# Side-chain substitutions in a nanobody against a DUF306 domain-containing protein

A binder at this site on the DUF306 domain-containing protein from Echinimonadaceae faces a mixed surface, where nonpolar side chains and exposed backbone lie among acidic and basic residues. It has to cover the nonpolar parts without stripping water from polar groups and leaving them unpartnered. Every structure and binding outcome described here comes from computational prediction, not measurement.

Target sequence: MRLKLFVLASMWFVWGCASTSQDITAESGKVPSVEQLVHHHYNLEMVDGVKLSDMLGQPLEAGKRPDIEFQEGLRLAGIAGCNRFMGQGTLERGALSMAPGPSTRMACIGELAKVEQLVFTVLNEGALIRIKDQQLILLHQDHTLVYQLADYVY

Starting nanobody (VHH) sequence: QVQLVESGGGLVQAGDSLTLSCAASGRTFSDYTMGWFRQHPGKEREFVASIRSSDGKTYYADSVKGRFTISRDDVKNMVYLQMNSLKPEDTAVYYCAALPSNVLLKYPEYYDYWGQGTQVTVSS

Folding the sequences together gives this model.
């Protein structure tokens, strides 16, 4: 009667949920330095936990994707939603802000208009900035913007 | 180093007003965003209000907007929470917190310094 007991023990191992605790410990990321930011380019991937492609129903073409480029002297440039922008960045005590600067003024509608308004609000009012893996995270009030590193390397 | 001490909690009736105070110590108080959080029994801390140092801008949770006012006195190193039209659901331990960045933020995990809390009880 020995075979029945060890079968119950092996059934006990089948429920083995893989570790899910890593998501809890990896939330905060690191405060970047100016040197870590400049000469890098980031594409907007998520807004408030929702992938941009899901919000729009399809991925954007490469030349139309919302992004941020960090240039020499911490000058910022990119596409906020529909419109291009530029501005002088400031990094202080783990917070990124951008002084108001030039932008294009094309009509922007739908989900991209909401994204554009949020991106400008986050950058102009100031956001907590964190780097985790190859993601750049901006936090402001109850909003989270997640950008993915998109540097071209040769 | 920042130390925070809350005061002004107590037992009040629904519809009453109450002012909470947070005394901060440390030379960099004016460089911090200050926040109020609250914790209901058996629940996690929830955001109430924040005020940043650079321009005095404020941010409020929807549940308190229009009833609560956060303010700061940088000369006295004080932060206040004026609570009007109190409701039984406002019953909680209220915490003062400090974020060493100049941003408005609701997420408690980014606030580095916390007070001990002060109990507010609103009876019907």
């Amino acid at each position: 009667m020995r075979l029945k007991l060890f079968v119950l023990a092996s059934m006990w191992f089948v429920w083995g949920c893989a570790s899910t605790s890593q998501d809890i410990t990896a939330e905060s990321g690191k405060v970047p330095s100016v040197e870590q930011l400049v000469h890098h380019h980031y594409n907007l991937e998520m807004v408030d936990g929702v992938k941009l492609s899901d919000m729009l129903g399809q991925p954007l073409e490469a030349g139309k994707r919302p992004d941020i480029e960090f240039q020499e002297g911490l000058r910022l440039a990119g596409i906020a939603g529909c419109n291009r922008f530029m501005g002088q960045g400031t990094l202080e005590r783990g917070a990124l802000s951008m002084a108001p600067g030039p932008s294009t003024r094309m009509a922007c509608i739908g989900e991209l208009a909401k994204v554009e308004q949020l991106v400008f609000t986050v950058l102009n009012e100031g956001a907590l900035i964190r780097i985790k893996d190859q993601q750049l995270i901006l936090l402001h009030q109850d909003h989270t913007l997640v950008y993915q590193l998109a540097d071209y390397v040769y | 180093q920042v130390q925070l001490v809350e005061s002004g909690g107590g037992l009040v009736q629904a519809g009453d007003s109450l002012t909470l105070s947070c005394a901060a110590s440390g030379r960099t108080f004016s460089d911090y965003t200050m926040g109020w959080f609250r914790q209901h029994p058996g629940k996690e801390r929830e955001f109430v209000a924040s005020i940043r140092s650079s321009d005095g801008k404020t941010y409020y949770a929807d549940s308190v907007k229009g009833r609560f006012t956060i303010s700061r006195d940088d000369v006295k190193n004080m932060v206040y929470l004026q609570m009007n039209s109190l409701k039984p659901e406002d019953t909680a331990v209220y915490y003062c917190a400090a974020l060493p960045s100049n941003v408005l933020l609701k997420y408690p995990e980014y606030y580095d310094y916390w007070g001990q809390g002060t109990q507010v009880t609103v009876s019907s």

Residues are numbered sequentially along each chain, not by an antibody scheme. The starting binder meets the target through its CDR2 and CDR3 loops. Each variant is built on, and compared with, the best design so far, called the template.

## 1. Tyr110 to Phe

With Tyr110 changed to Phe, the binder is predicted to bind far less avidly. In the template, this CDR3 ring rests against target Ser28, Leu128 and Leu139, whereas the variant cannot be placed reliably. Only the hydroxyl is removed, and the contacts do not explain why it matters so much.

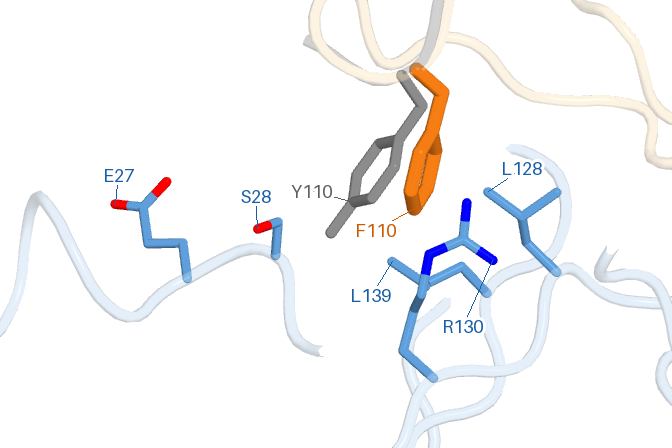
Tyr110 to Phe, overlaid on the template pose near target Glu27, Ser28, Leu128, Arg130 and Leu139, with the old side chain gray, the new one orange and target residues blue. Only one of the repeated predictions is pictured each time, with dashes for its possible hydrogen bonds; a bond that most other predictions lack is treated as absent in the text.

## 2. Leu104 to Tyr

The Leu104 to Tyr substitution seems to hurt predicted binding severely. Leu104, in CDR3, forms a backbone-to-backbone hydrogen bond with target Gln141, and the variant has no dependable binding pose. Tyrosine offers the same backbone, so its bulky ring may be hard to accommodate.

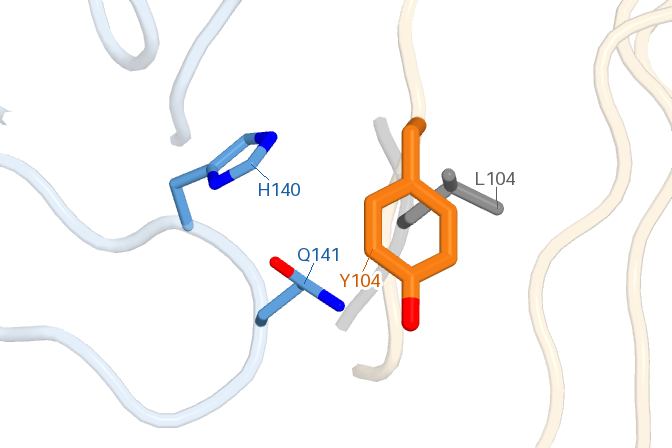
Leu104 to Tyr, with target His140 and Gln141.

## 3. Ser101 to Asp and Val103 to Glu

When Ser101 becomes Asp and Val103 becomes Glu, the binder's hold is expected to loosen greatly. In the template's CDR3, Ser101 hydrogen-bonds to the backbone of target Arg93, and Val103 lies against target Ala127 and Leu128. No convincing complex emerges for the variant. Carboxylates are probably costly to bury beside this nonpolar patch, although the two effects cannot be separated here.

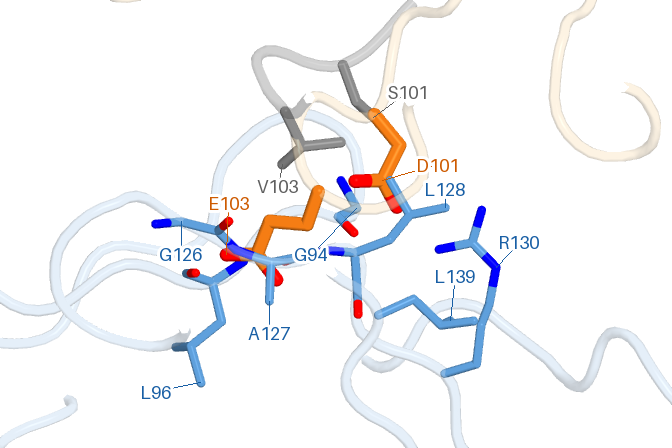
Ser101 to Asp and Val103 to Glu, overlaid on the template pose near target Gly94, Ala127, Leu128 and Arg130.

## 4. Asn102 to Lys

Once Asn102 is changed to Lys, the binder is predicted to grip far more loosely than the template. This CDR3 asparagine only grazes target Arg93, yet replacing it leaves the binder's placement uncertain. Charge repulsion or an altered loop shape could contribute, but so slight a contact establishes neither.

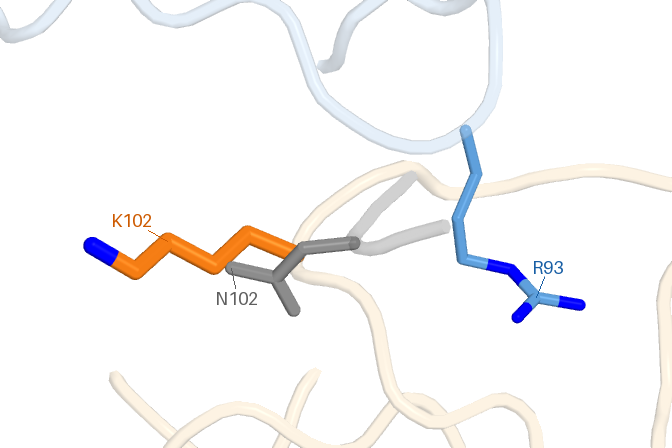
Asn102 to Lys, with target Arg93.

## 5. Lys57 to Tyr and Pro100 to Gln

Lys57 to Tyr with Pro100 to Gln gives a much poorer predicted binder than the template. Lys57, in CDR2, forms a salt bridge with target Glu125, while Pro100, in CDR3, hardly reaches target Arg93. The variant lacks a well-defined pose. Loss of the charge pair is a plausible cause, though neither substitution is tested alone.

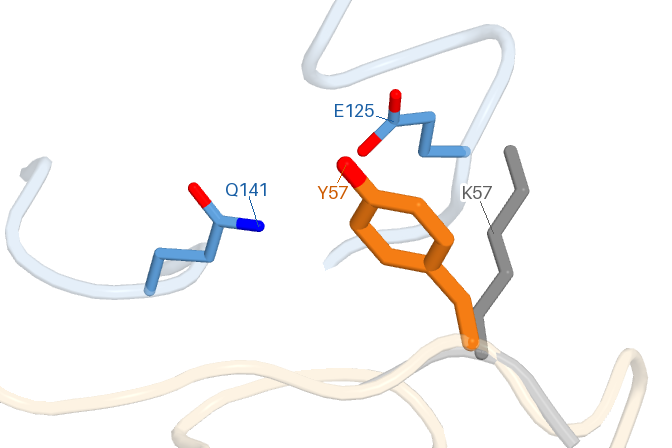
Lys57 to Tyr, overlaid on the template pose near target Glu125 and Gln141.

## 6. Lys106 to Arg

Following Lys106 to Arg, the modelled binder binds more weakly. At this CDR3 position, both residues make a backbone-to-backbone hydrogen bond with target Gln141 and lie against Gln141 and Asp142. Charge and contacts are preserved, so neither accounts for the decline.

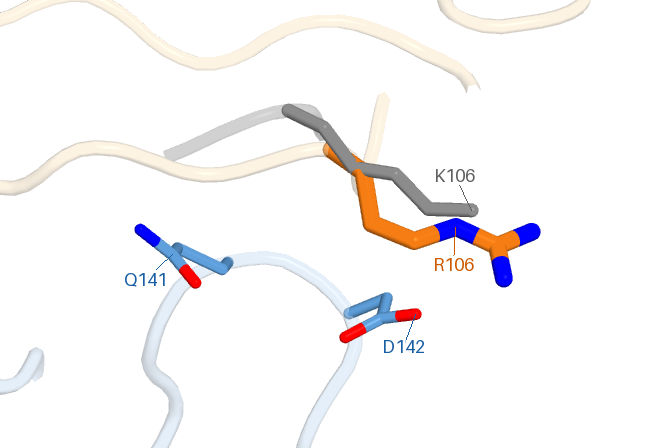
Lys106 to Arg, with target Gln141 and Asp142.

## 7. Ser101 to Gln

With Ser101 changed to Gln, the binder is expected to bind less avidly. Serine's hydrogen bond to the target Arg93 backbone gives way to glancing contacts with Glu92, Arg93 and Ala95, and the pose shifts. Binder Arg52 gains hydrogen bonds to target Asn124, and binder Lys57 settles against Glu125.

CDR3, however, loses the Leu104 backbone bond to target Gln141, along with the packing of Val103 against target Ala127 and of Leu105 against target Leu139. The longer side chain may push the loop out of its seat.

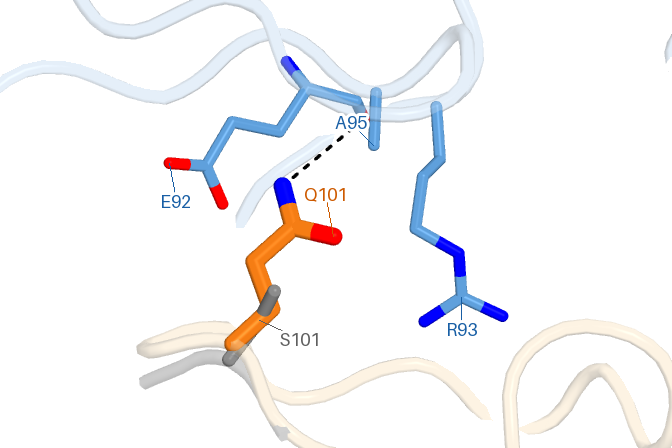
Ser101 to Gln near target Glu92, Arg93 and Ala95, with the template overlaid on the new pose.

## 8. Pro100 to Arg

The Pro100 to Arg substitution seems to help predicted binding. Proline's marginal contact with target Arg93 is replaced by a like charge near that residue, which would ordinarily be unfavorable. The contacts therefore do not explain the gain, though removing proline may relieve a constraint on the CDR3 backbone. This variant becomes the template.

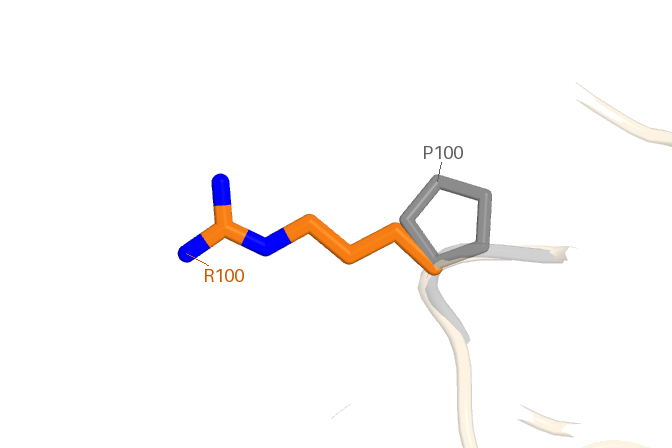
Pro100 to Arg, with the earlier binder overlaid on the new pose and no target residue near enough to be drawn.

## 9. Lys57 to Leu

When Lys57 becomes Leu, the binder's computed hold loosens sharply. The salt bridge to target Glu125 dwindles to a faint contact and the binder moves. Its Arg52 gains a hydrogen bond to the Glu125 backbone, but its Tyr110 leaves target Ser28. Together with variant 5, this suggests that position 57 needs its positive charge.

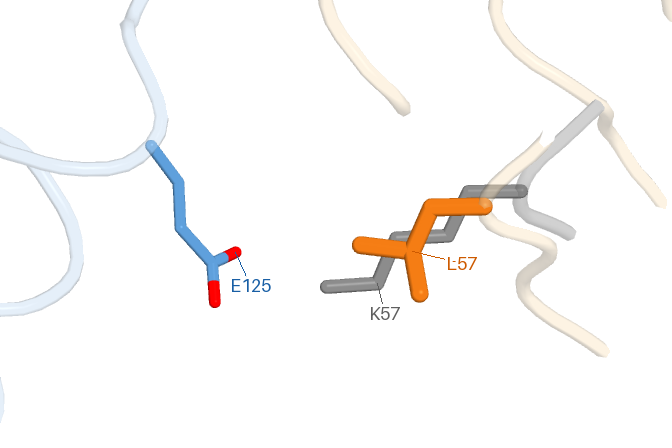
Lys57 to Leu, with target Glu125.

## 10. Leu105 to Gln

Once Leu105 is changed to Gln, the predicted grip is far looser than the template's. This CDR3 leucine sits against target Leu139 and His140, and the variant finds no reliable placement. A polar amide is probably a poor replacement for leucine's hydrocarbon surface here.

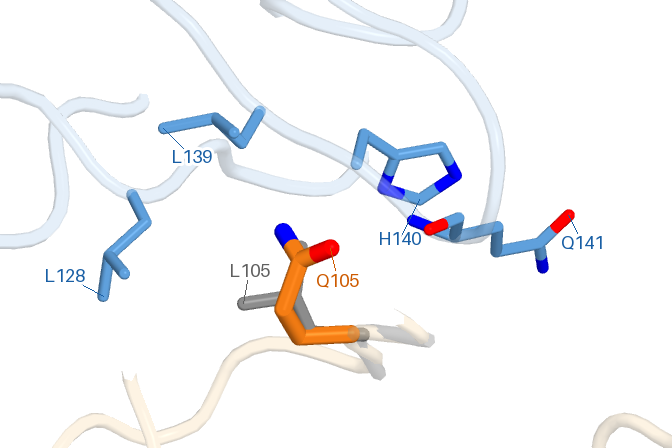
Leu105 to Gln, overlaid on the template pose near target Leu128, Leu139, His140 and Gln141.

## 11. Ser101 to Ala and Leu104 to Asn

Ser101 to Ala with Leu104 to Asn gives a better predicted binder than the template. By this stage Ser101 only brushes target Arg93, Ala95 and Leu128, and alanine stays in light contact with Arg93 and Leu128. Asn104 preserves the backbone bond to target Gln141. Elsewhere, binder Arg52 gains a hydrogen bond to the target Glu125 backbone, and binder Tyr107 loses one to target Thr144.

Alanine may suit a cramped position, and a backbone contact need not require leucine, but neither substitution can be credited alone. Both are carried forward.

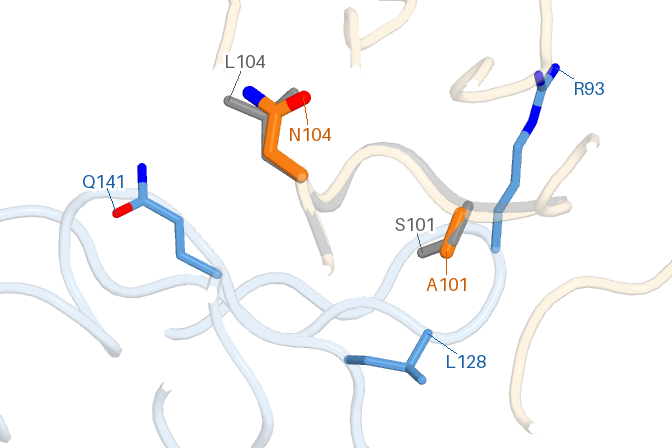
Ser101 to Ala and Leu104 to Asn near target Arg93, Leu128 and Gln141, with the earlier binder overlaid on the new pose.

## 12. Tyr59 to Asn

Following Tyr59 to Asn, the binder is computed to bind much more weakly. This CDR2 position meets target Gln141 with either side chain, but the pose shifts, and binder Tyr107 regains its hydrogen bond to target Thr144. The broad aromatic ring may steady the binder's orientation in a way that a short amide cannot.

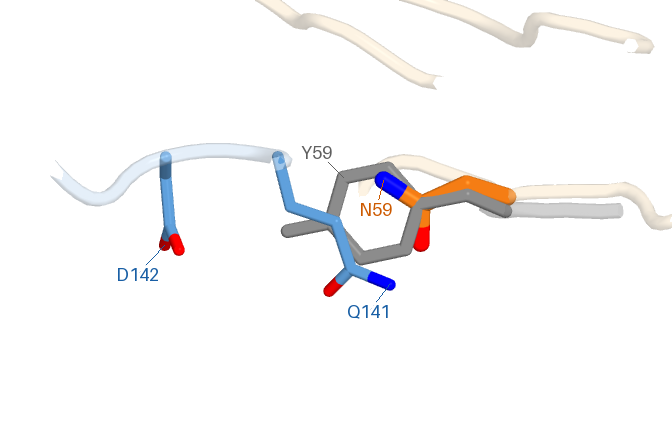
Tyr59 to Asn, with target Gln141 and Asp142.

## 13. Tyr59 to Phe and Ala101 to Pro

With Tyr59 changed to Phe and Ala101 to Pro, the binder is predicted to bind less avidly. Phe59 keeps the contact with target Gln141 and adds Asp142. Pro101 presses against target Gly94 and Leu128, whereas alanine only skims Arg93 and Leu128. Binder Val103 and Tyr110 gain packing with target Gly126 and Arg130, respectively, and binder Tyr107 hydrogen-bonds to Thr144.

These added contacts do not explain the decline, which could reflect the missing hydroxyl, proline's rigidity or both.

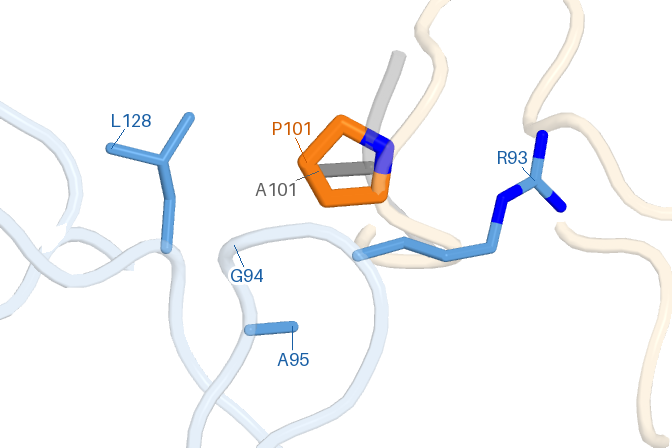
Ala101 to Pro, with target Arg93, Gly94, Ala95 and Leu128.

## 14. Arg100 to Asp

The Arg100 to Asp substitution seems to improve predicted binding. Arginine scarcely contacts target Arg93 in the template, whereas aspartate forms a salt bridge with it. Binder Tyr59 also gains packing against target Asp142. Since both residues improve on proline, aspartate may add charge complementarity to the benefit of a freer backbone. This variant becomes the template.

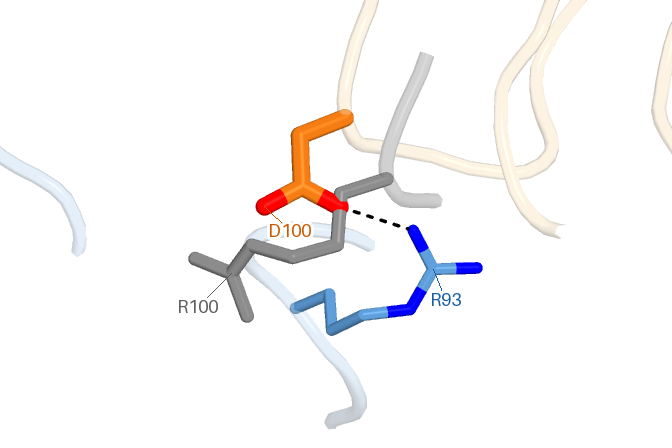
Arg100 to Asp, with target Arg93.

## 15. Ala101 to Asp

When Ala101 becomes Asp, the binder's hold is expected to loosen greatly. Alanine lightly touches target Arg93, Ala95 and Leu128. Aspartate lies against target Gly94 and Leu128, hydrogen-bonds to the Gly94 backbone and forms a salt bridge with Arg130. The pose shifts, and binder Val103 gains contact with Leu128. The displacement and the cost of dehydrating a carboxylate may outweigh the new bonds.

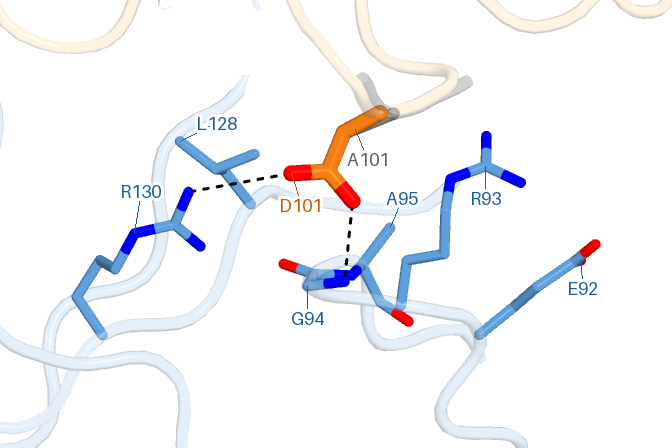
Ala101 to Asp, with target Glu92, Arg93, Gly94, Ala95, Leu128 and Arg130.

## 16. Val103 to Ser

Once Val103 is changed to Ser, the modelled binder grips far more loosely than the template. Valine rests on target Ala127, while the serine variant yields no trustworthy pose. This suggests a need for nonpolar packing at position 103, consistent with variant 3, which carries glutamate there.

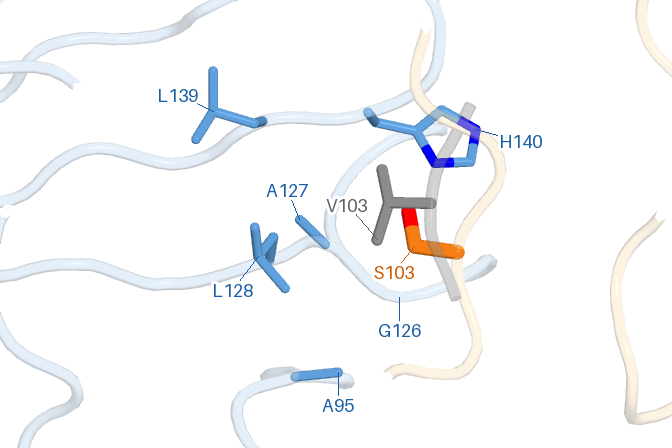
Val103 to Ser, with target Ala95, Gly126, Ala127, Leu128, Leu139 and His140.

## 17. Asp112 to Gln

Asp112 to Gln gives a binder predicted to be roughly on par with the template. This CDR3 aspartate only just reaches target Gln22, and glutamine makes no persistent target contact. The position probably contributes little to the interface, and the template keeps Asp112.

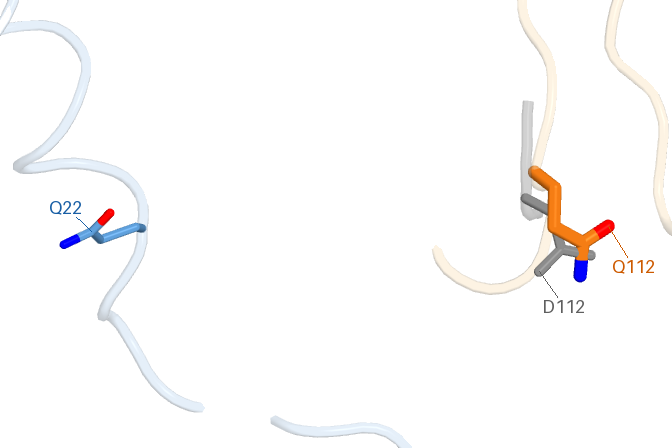
Asp112 to Gln, with target Gln22.

## 18. Tyr59 to Arg and Leu99 to Ile

Following Tyr59 to Arg and Leu99 to Ile, predicted binding is much weaker. Tyr59 lies against target Gln141 and Asp142 and hydrogen-bonds to Asp142. Arginine stays against Gln141 and hydrogen-bonds to it, but gives up Asp142. In CDR3, Ile99 packs against target Leu128, which leucine merely grazes. Loss of the ring would agree with variant 12, although isoleucine may also contribute. Neither substitution is kept.

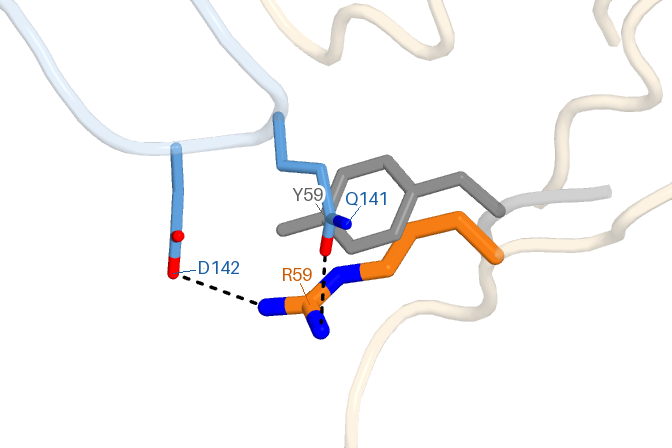
Tyr59 to Arg, with target Gln141 and Asp142.

## The resulting design and the target's preferences

The best design is variant 14, which is predicted to bind far better than the starting nanobody. Its net substitutions are Pro100 to Asp, Ser101 to Ala and Leu104 to Asn, and its interface is modelled with confidence.

Final sequence: QVQLVESGGGLVQAGDSLTLSCAASGRTFSDYTMGWFRQHPGKEREFVASIRSSDGKTYYADSVKGRFTISRDDVKNMVYLQMNSLKPEDTAVYYCAALDANVNLKYPEYYDYWGQGTQVTVSS

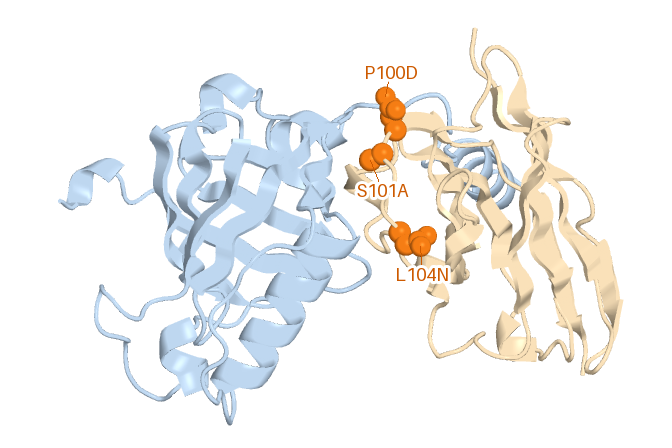
The final complex, with the target pale blue, the binder pale orange and side chains that differ from the start as orange spheres.

The predictions favor a CDR3 that lays nonpolar and aromatic side chains across the target's strands. Binder Val103 covers target Ala127, Leu105 meets Leu139 and His140, Tyr107 meets Leu139 and Asp142, and Tyr110 spans Leu128, Leu139 and the helical Ser28. Alongside them, binder Asn104 and Lys106 pair their backbones with that of target Gln141, and Tyr107 hydrogen-bonds to the target Asp142 backbone.

Around this core, the predictions favor complementary charges, with binder Lys57 facing target Glu125 and binder Asp100 facing target Arg93. Binder Arg52 also bonds to the Glu125 backbone, and the backbone of Asp31, in CDR1, bonds to Arg93. Tyrosine is preferred at binder position 59, against target Gln141 and Asp142, and a small residue such as alanine at position 101.

They disfavor polar replacements at binder positions 103 and 105, loss of the charge at 57 or the hydroxyl at 110, tyrosine at 104, lysine at 102 and arginine at 106. Larger side chains at position 101 are also disfavored, even when they add contacts.